The target was the PAS domain of ArcB, the aerobic respiration control sensor protein of Escherichia coli.

Target sequence: QSSFLRSFLDASPDLVFYRNEDKEFSGCNRAMELLTGKSEKQLVHLKPADVYSPEAAAKVIETDEKVFRHN

Starting minibinder sequence: MAFLLIYLVKKLTRLAKKVAKTNDLEFLQTIIAKDDDGNTVKVNILLEKETHVDEDGKKSITVWAAALIILPSGPPILWIHKLFTFNEDDN

Predicted structure:
Amino acid sequence: QSSFLRSFLDASPDLVFYRNEDKEFSGCNRAMELLTGKSEKQLVHLKPADVYSPEAAAKVIETDEKVFRHN
Amino acid sequence: MAFLLIYLVKKLTRLAKKVAKTNDLEFLQTIIAKDDDGNTVKVNILLEKETHVDEDGKKSITVWAAALIILPSGPPILWIHKLFTFNEDDN
């Protein structure tokens, strides 16, 4: 799981991150680390507002709400 | 979980290219998938498109993609932002 998934994620040029149900970061790819200047370990348990500009954080939160509500 | 996540990244990439070429501003869908152990999971998928115009008047399209993996037991995993940018000169 970890090594194969890690290699795939780190090869992606696009931003990839994932978060838990409390909306806290739990992992990301290398592109995300380069963008934020934070390692994956530094991102864990942070929220979008801790990492993004206010506008980007608001967009991510809005997207989360839409994804959670669609059932 | 590794293969499911790889599958979802590939699917989101394909959907983002499709959405970038349509008039739709939003694509929202629930799919049924299998995790690496063969368990059935639901995945809520959202893609949203934004058009940007730079200082030279050149258009680009950004597609935000998110997927929520709903597990049969345990808390859901919120997967994830993928950001795609397509330039006016790109097909």

All structures and binding outcomes described here were predicted computationally, and none was measured in an experiment.

The first step made V9->I and L28->R in the starting binder. With both in place, it was predicted to bind about as well as before. Position 9, in the binder's first helix, lay against target F8 as either valine or isoleucine. On the first strand, R28 kept the leucine's contact with target H70 and added a hydrogen bond to the backbone of target K66. Elsewhere, binder W79 reached target V67, while binder E26 lost its salt bridge to target K66. Such gains and losses may have cancelled, and the starting design remained the running best.

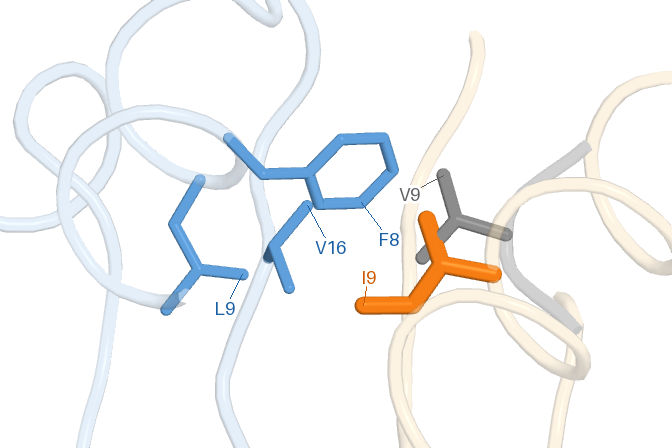
V9->I beside target F8, L9 and V16, with the old side chain in gray, the new one in orange and the target's residues in blue. Each close-up shows one of several predicted models, with close polar atoms joined by dashes; some don't hold up in repeat predictions, and the text doesn't count them.

Applied to the running best, L5->I and L46->S were computed to be neutral for binding. In the binder's helix, I5 still touched target L5 and also reached target Y18. On the second strand, L46 had rested on target T63, K66 and V67, whereas the small, polar serine only grazed the last two. New backbone hydrogen bonds from binder Q29 and T30 to target H70 may have made up for the lost packing. Neither mutation was kept.

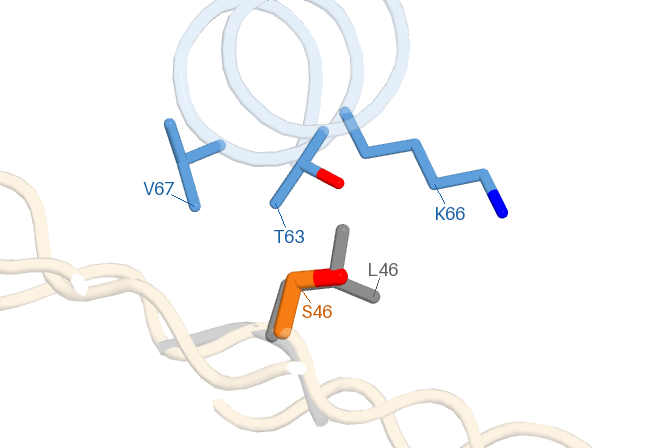
L46->S with target T63, K66 and V67.

As for I77->W and F84->Y, predicted binding was essentially unaffected. Both positions lay on the binder's fourth strand, where I77 had brushed target R19 and F84 had leaned on target D14. The variant could not be placed reliably on the target, so what the larger aromatic side chains did remained unknown. The running best stayed as it was.

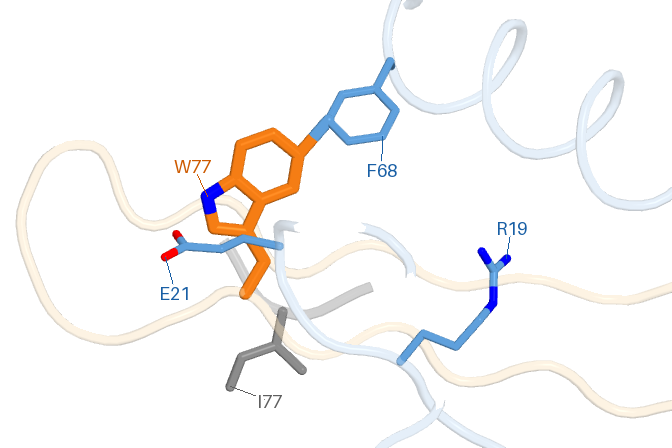
I77->W with target R19, E21 and F68.

When K42->G and P75->N were built into the binder, it became a looser partner in the prediction, and the pair was dropped. Binder K42, on the second strand, had hardly met target N71, and P75, in a loop, had sat against target E21. No dependable structure of the complex emerged. Putting glycine in a strand and taking proline from a loop both tend to loosen a backbone, which offered a possible reason without singling out either mutation.

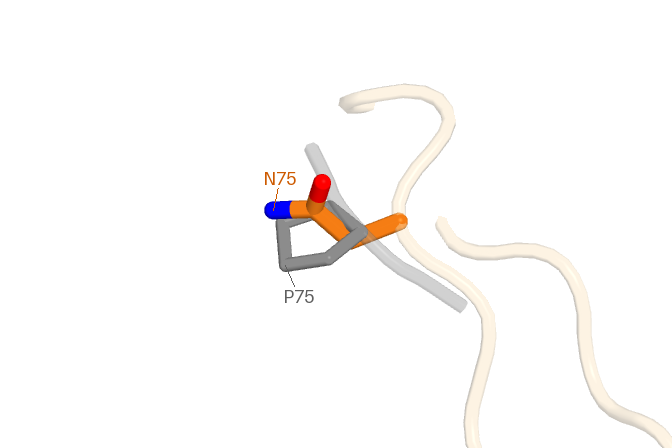
P75->N, with the old binder laid onto the new pose and no target residue near enough to be drawn.

With N44->Y and W79->I in place, the binder was expected to bind worse. Its N44, on the second strand, had hydrogen-bonded to the target backbone at V67 and H70, and its W79, on the fourth, had lain against target Y18. Tyrosine cannot reproduce the geometry of a short amide, and isoleucine offers much less surface than tryptophan. Either could have mattered, but the new arrangement was too uncertain to tell. Both were set aside.

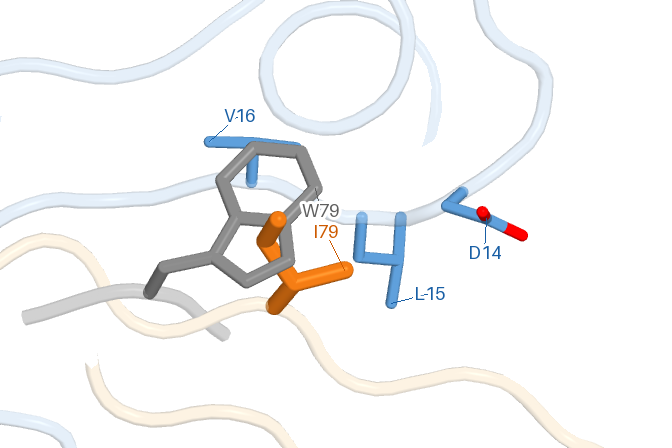
W79->I with target D14, L15 and V16, the old binder laid onto the new pose.

Made alone in the running best, F84->K came out neutral for predicted binding. The binder's phenylalanine had touched target D14, so a lysine might have supplied a complementary charge. However, the modelled complex was too uncertain to establish a salt bridge, and this step left the running best unchanged.

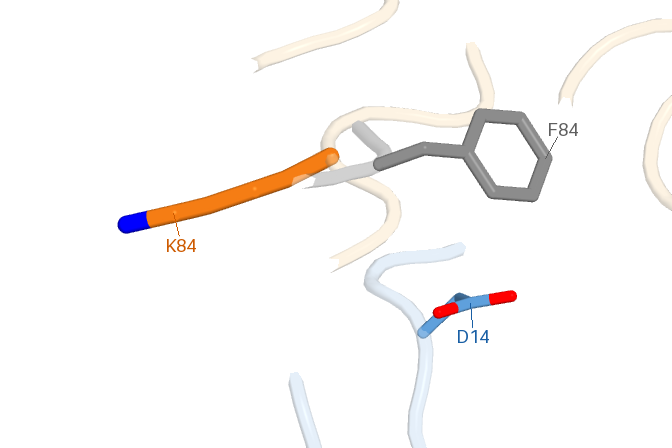
F84->K with target D14.

In the case of L46->H and W64->F, predicted binding probably suffered. Binder L46 had covered target T63, K66 and V67, and binder W64, on the third strand, had covered target K59 and V60. A more polar residue and a smaller ring may together have fitted this target helix less well, although there was no trustworthy pose to confirm it. The pair was not adopted.

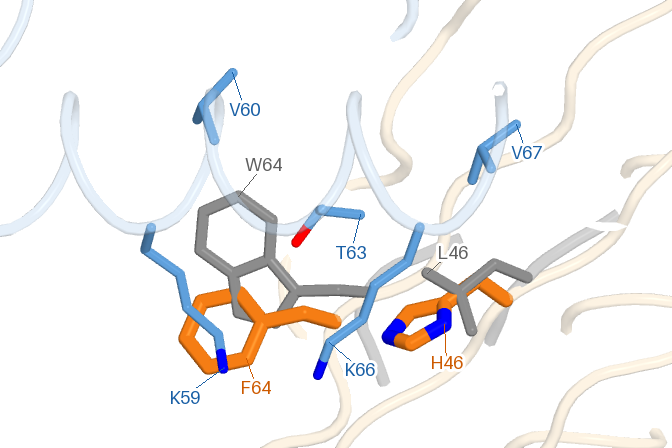
L46->H and W64->F with target K59, V60, T63, K66 and V67.

Given L78->E, the binder was probably a looser partner, as modelled. Its L78 had paired backbone to backbone with target R19 and rested against target D64. A glutamate there would have brought one negative charge close to another. That repulsion was only an inference, since the variant's position on the target was unresolved. The leucine stayed.

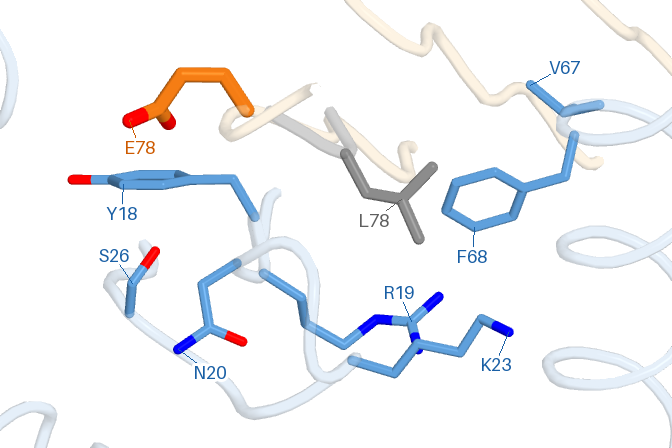
L78->E with target Y18, R19, N20, K23, S26, V67 and F68.

With L28->R and L83->T in place, the binder was predicted to bind far better, and this variant became the running best. Binder R28 lay against target H70, as the leucine had. On the fourth strand, T83 kept the contact with target L15 and added a hydrogen bond between their backbones. Binder L5, W79 and H81 also gained packing on target Y18, V67 and V60, respectively, though a few contacts disappeared, including the salt bridge from binder E26 to target K66.

Threonine branches at its beta carbon and favors an extended backbone, so it may have helped the binder's strand pair with the target's. L28->R had made little difference alongside V9->I, which pointed toward the threonine, but L83->T was never tried alone and the gain belonged to the pair.

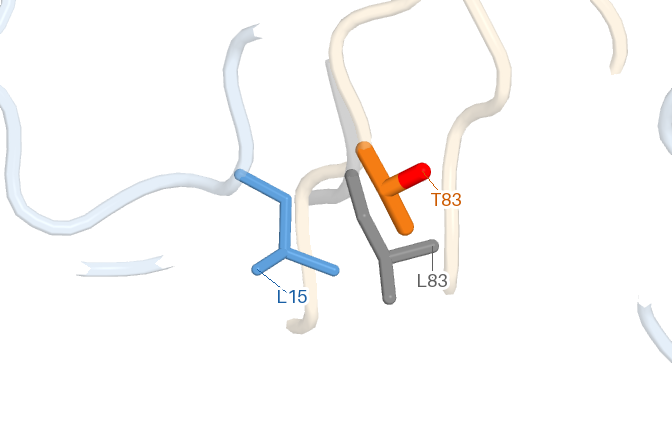
L83->T with target L15.

Applied to the new running best, L68->N disfavored binding in the prediction. From the binder's third strand, L68 had touched both V67 and F68 of the target, while asparagine reached only V67. Binder P76 also lost touch with target F68. A polar amide was likely a poor cover for this hydrophobic patch, and new contacts with target N71 and N20 did not appear to compensate. The mutation was discarded.

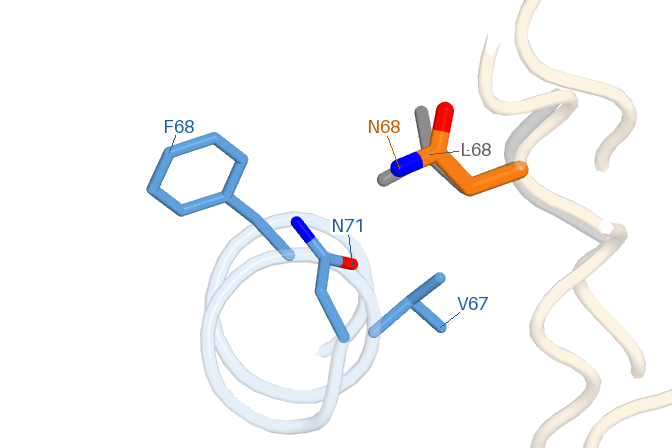
L68->N with target V67, F68 and N71.

When F84->K was tried again, now in the binder carrying R28 and T83, predicted binding improved. The lysine still lay against target D14 and also formed a salt bridge with it, with no contacts changing elsewhere. K84 was carried forward. The same mutation had been neutral in the starting design, so the charge may have paid off only once the neighboring residue 83 was paired with the target's strand. A mutation's value can depend on the sequence around it.

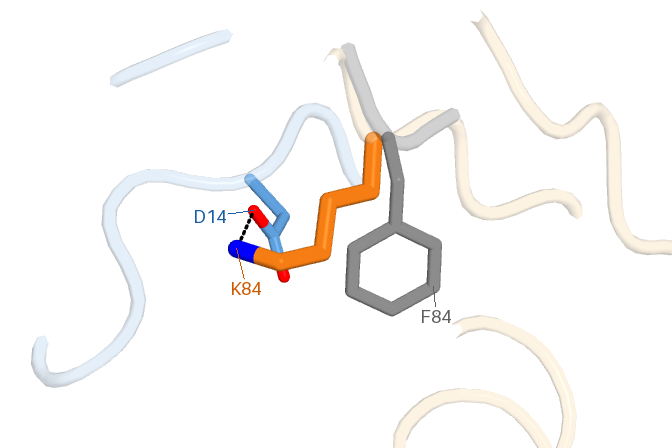
F84->K beside target D14.

Once W64->F and P75->K were engineered into the binder, it was modelled as a far tighter partner, and both joined the running best. Binder F64 rested on target K59 just as the tryptophan had. In the loop, P75 had by now only skimmed target E21, whereas K75 formed a salt bridge with it, and binder I77 gained a backbone hydrogen bond to the backbone of that same glutamate. The charge pair may have drawn the loop in and extended the strand pairing. Although the new contacts clustered around the lysine, no variant separated its effect from that of the smaller ring.

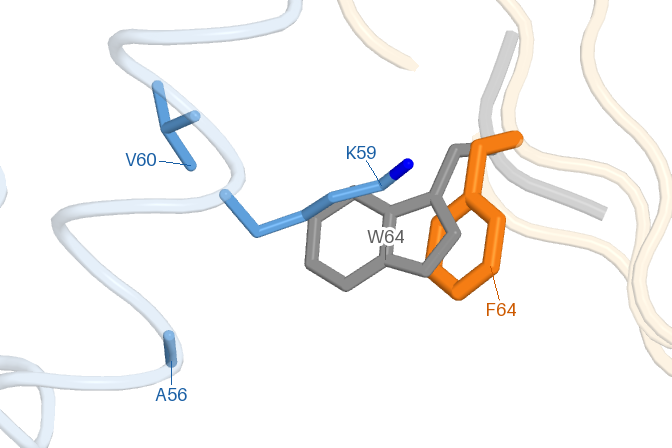
W64->F with target A56, K59 and V60.

Carrying L68->P and H81->N, the binder was expected to bind worse, and neither was retained. Like asparagine before it, proline at binder position 68 touched target V67 but missed target F68; it also lacks the backbone NH that strands use for pairing. On the fourth strand, N81 preserved the histidine's backbone pairing and packing with target F17 and its hydrogen bond to target R19. It lost the packing on target T63 and the hydrogen bond to target D64, perhaps because it was too short to bridge the target's strand and helix. Either mutation could have caused the decline.

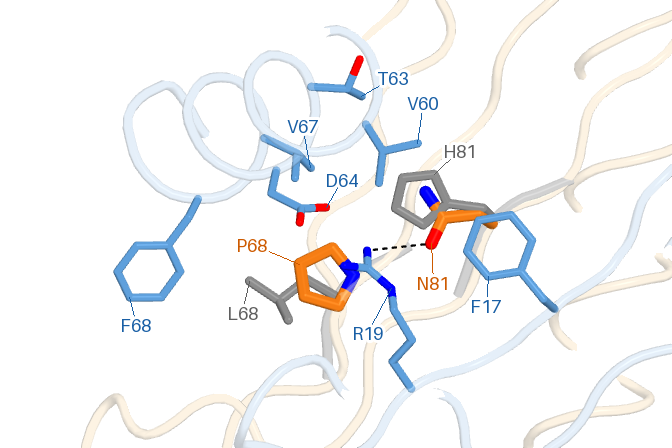
H81->N and L68->P with target F17, R19, V60, T63, D64, V67 and F68.

Introduced into the running best, L78->M and W79->V were computed to weaken binding. These binder positions had traded roles since the starting design: L78 now lay on target Y18, and W79 paired with the backbone of target R19. Methionine maintained the Y18 contact. Valine held on to R19 but gave up the tryptophan's reach to target K23, D64, V67 and F68, and hydrogen bonds from binder H81 to target R19 and from binder K82 to target S12 also vanished. Losing the broad indole ring was the likelier cause, though it was not tested alone. Both mutations were rejected.

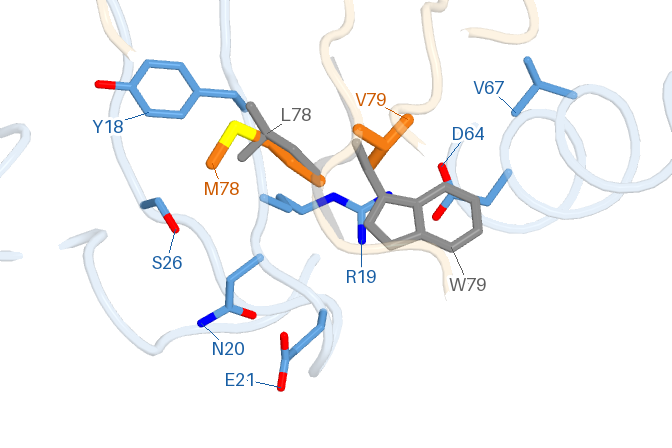
W79->V and L78->M with target Y18, R19, N20, E21, S26, D64 and V67.

As for L78->D, predicted binding hardly moved, and the running best kept its leucine. The aspartate let go of target Y18 and only brushed target R19 and N20, while binder R28 gained hydrogen bonds to the target backbone at R69 and N71. An acid at position 78 had probably hurt in the starting design, where this residue lay against target D64. It no longer made that contact, which may explain why a negative charge was now tolerated.

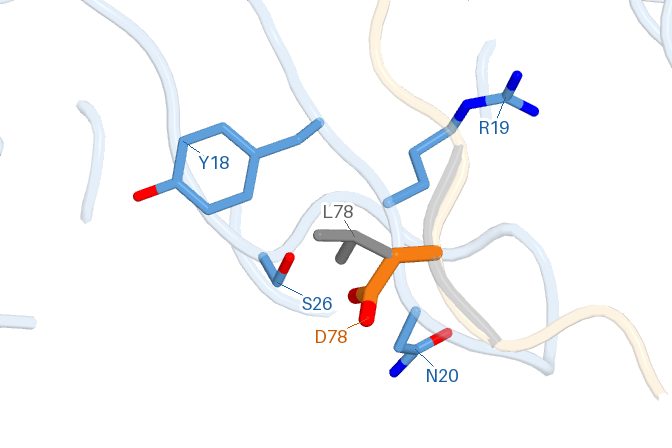
L78->D with target Y18, R19, N20 and S26.

With V9->L and N44->T built in, the binder made a looser predicted partner. In its helix, the leucine stayed on target F8 but exchanged target L9 for V16, and nearby binder I6 lost target F4. Binder T44 kept the hydrogen bond to the backbone of target V67, but packed against target N71 in place of V67 and H70. Farther off, binder F64 and H81 lost their packing on target K59 and T63. The scattered changes suggested a small shift in how the binder sat, which could not be assigned to either mutation. Neither was carried forward.

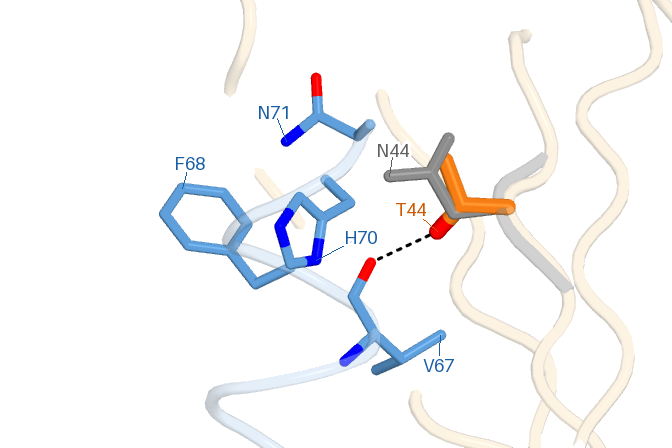
N44->T with target V67, F68, H70 and N71.

With Q29->E and K84->F in place, the binder was predicted to bind about the same, so the running best stood. On the first strand, E29 lost the glutamine's backbone hydrogen bond to target H70 and found no lasting contact. Binder F84 scarcely met target D14, and the salt bridges to that aspartate from binder positions 82 and 84 both went. There were gains, among them binder T30 against target H70, but the contacts did not clearly explain why undoing a previously helpful mutation cost so little.

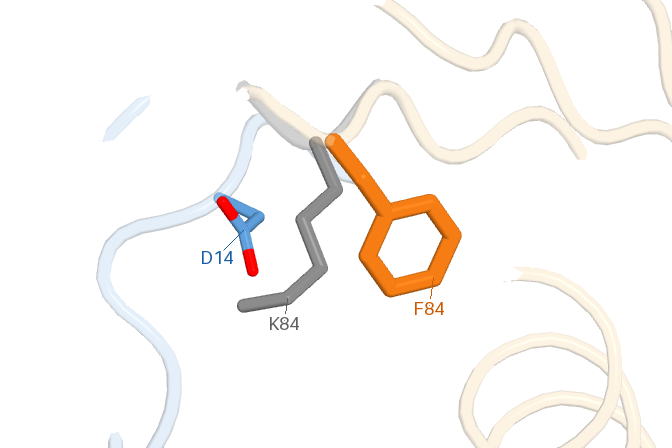
K84->F with target D14.

The best design overall carried L28->R, W64->F, P75->K, L83->T and F84->K. It was predicted to bind far better than the starting design, and its interface was modelled with confidence.

Final sequence: MAFLLIYLVKKLTRLAKKVAKTNDLEFRQTIIAKDDDGNTVKVNILLEKETHVDEDGKKSITVFAAALIILPSGKPILWIHKTKTFNEDDN

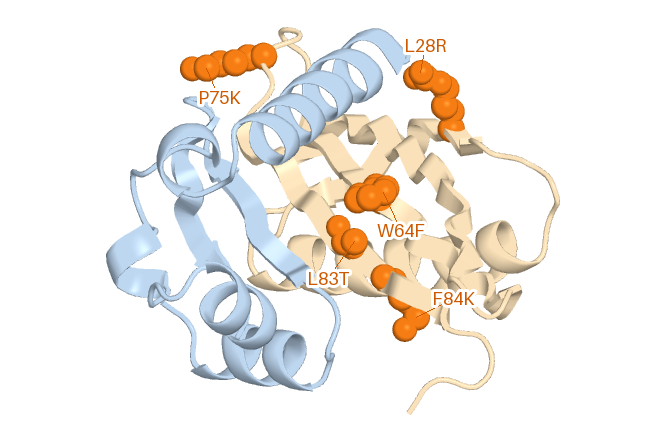
The whole final complex, with the target in pale blue, the binder in pale orange and the side chains that differ from the start as orange spheres.

Taken together, the predictions favored a binder whose fourth strand paired with the target's backbone, through binder I77, W79, H81 and T83 opposite target E21, R19, F17 and L15. The preferred side chains were a large aromatic at 79, a histidine able to reach both target R19 and D64 at 81, and a strand-forming threonine at 83. Positive charges suited both ends of this stretch, with binder K75 facing target E21 and binder K82 and K84 facing target D14, although the benefit of K84 depended on its context.

Around that strand, the favored design placed a hydrophobic leucine at 68 over target V67 and F68, an asparagine at 44 against the backbone of target V67, and an arginine at 28 beside target H70. Binder E48 paired with target K59 and K66, while the binder helix laid L5, I6 and V9 on the hydrophobic face formed by target F4, L5, F8 and L9. Binder position 78 tolerated an acid when it lay away from target D64. The predictions argued against a polar residue at binder position 68 and, less firmly, against an acid beside target D64. From paired mutations only, they also cautioned against shrinking binder W79 or H81, replacing N44, or putting glycine or proline into the binder's strands.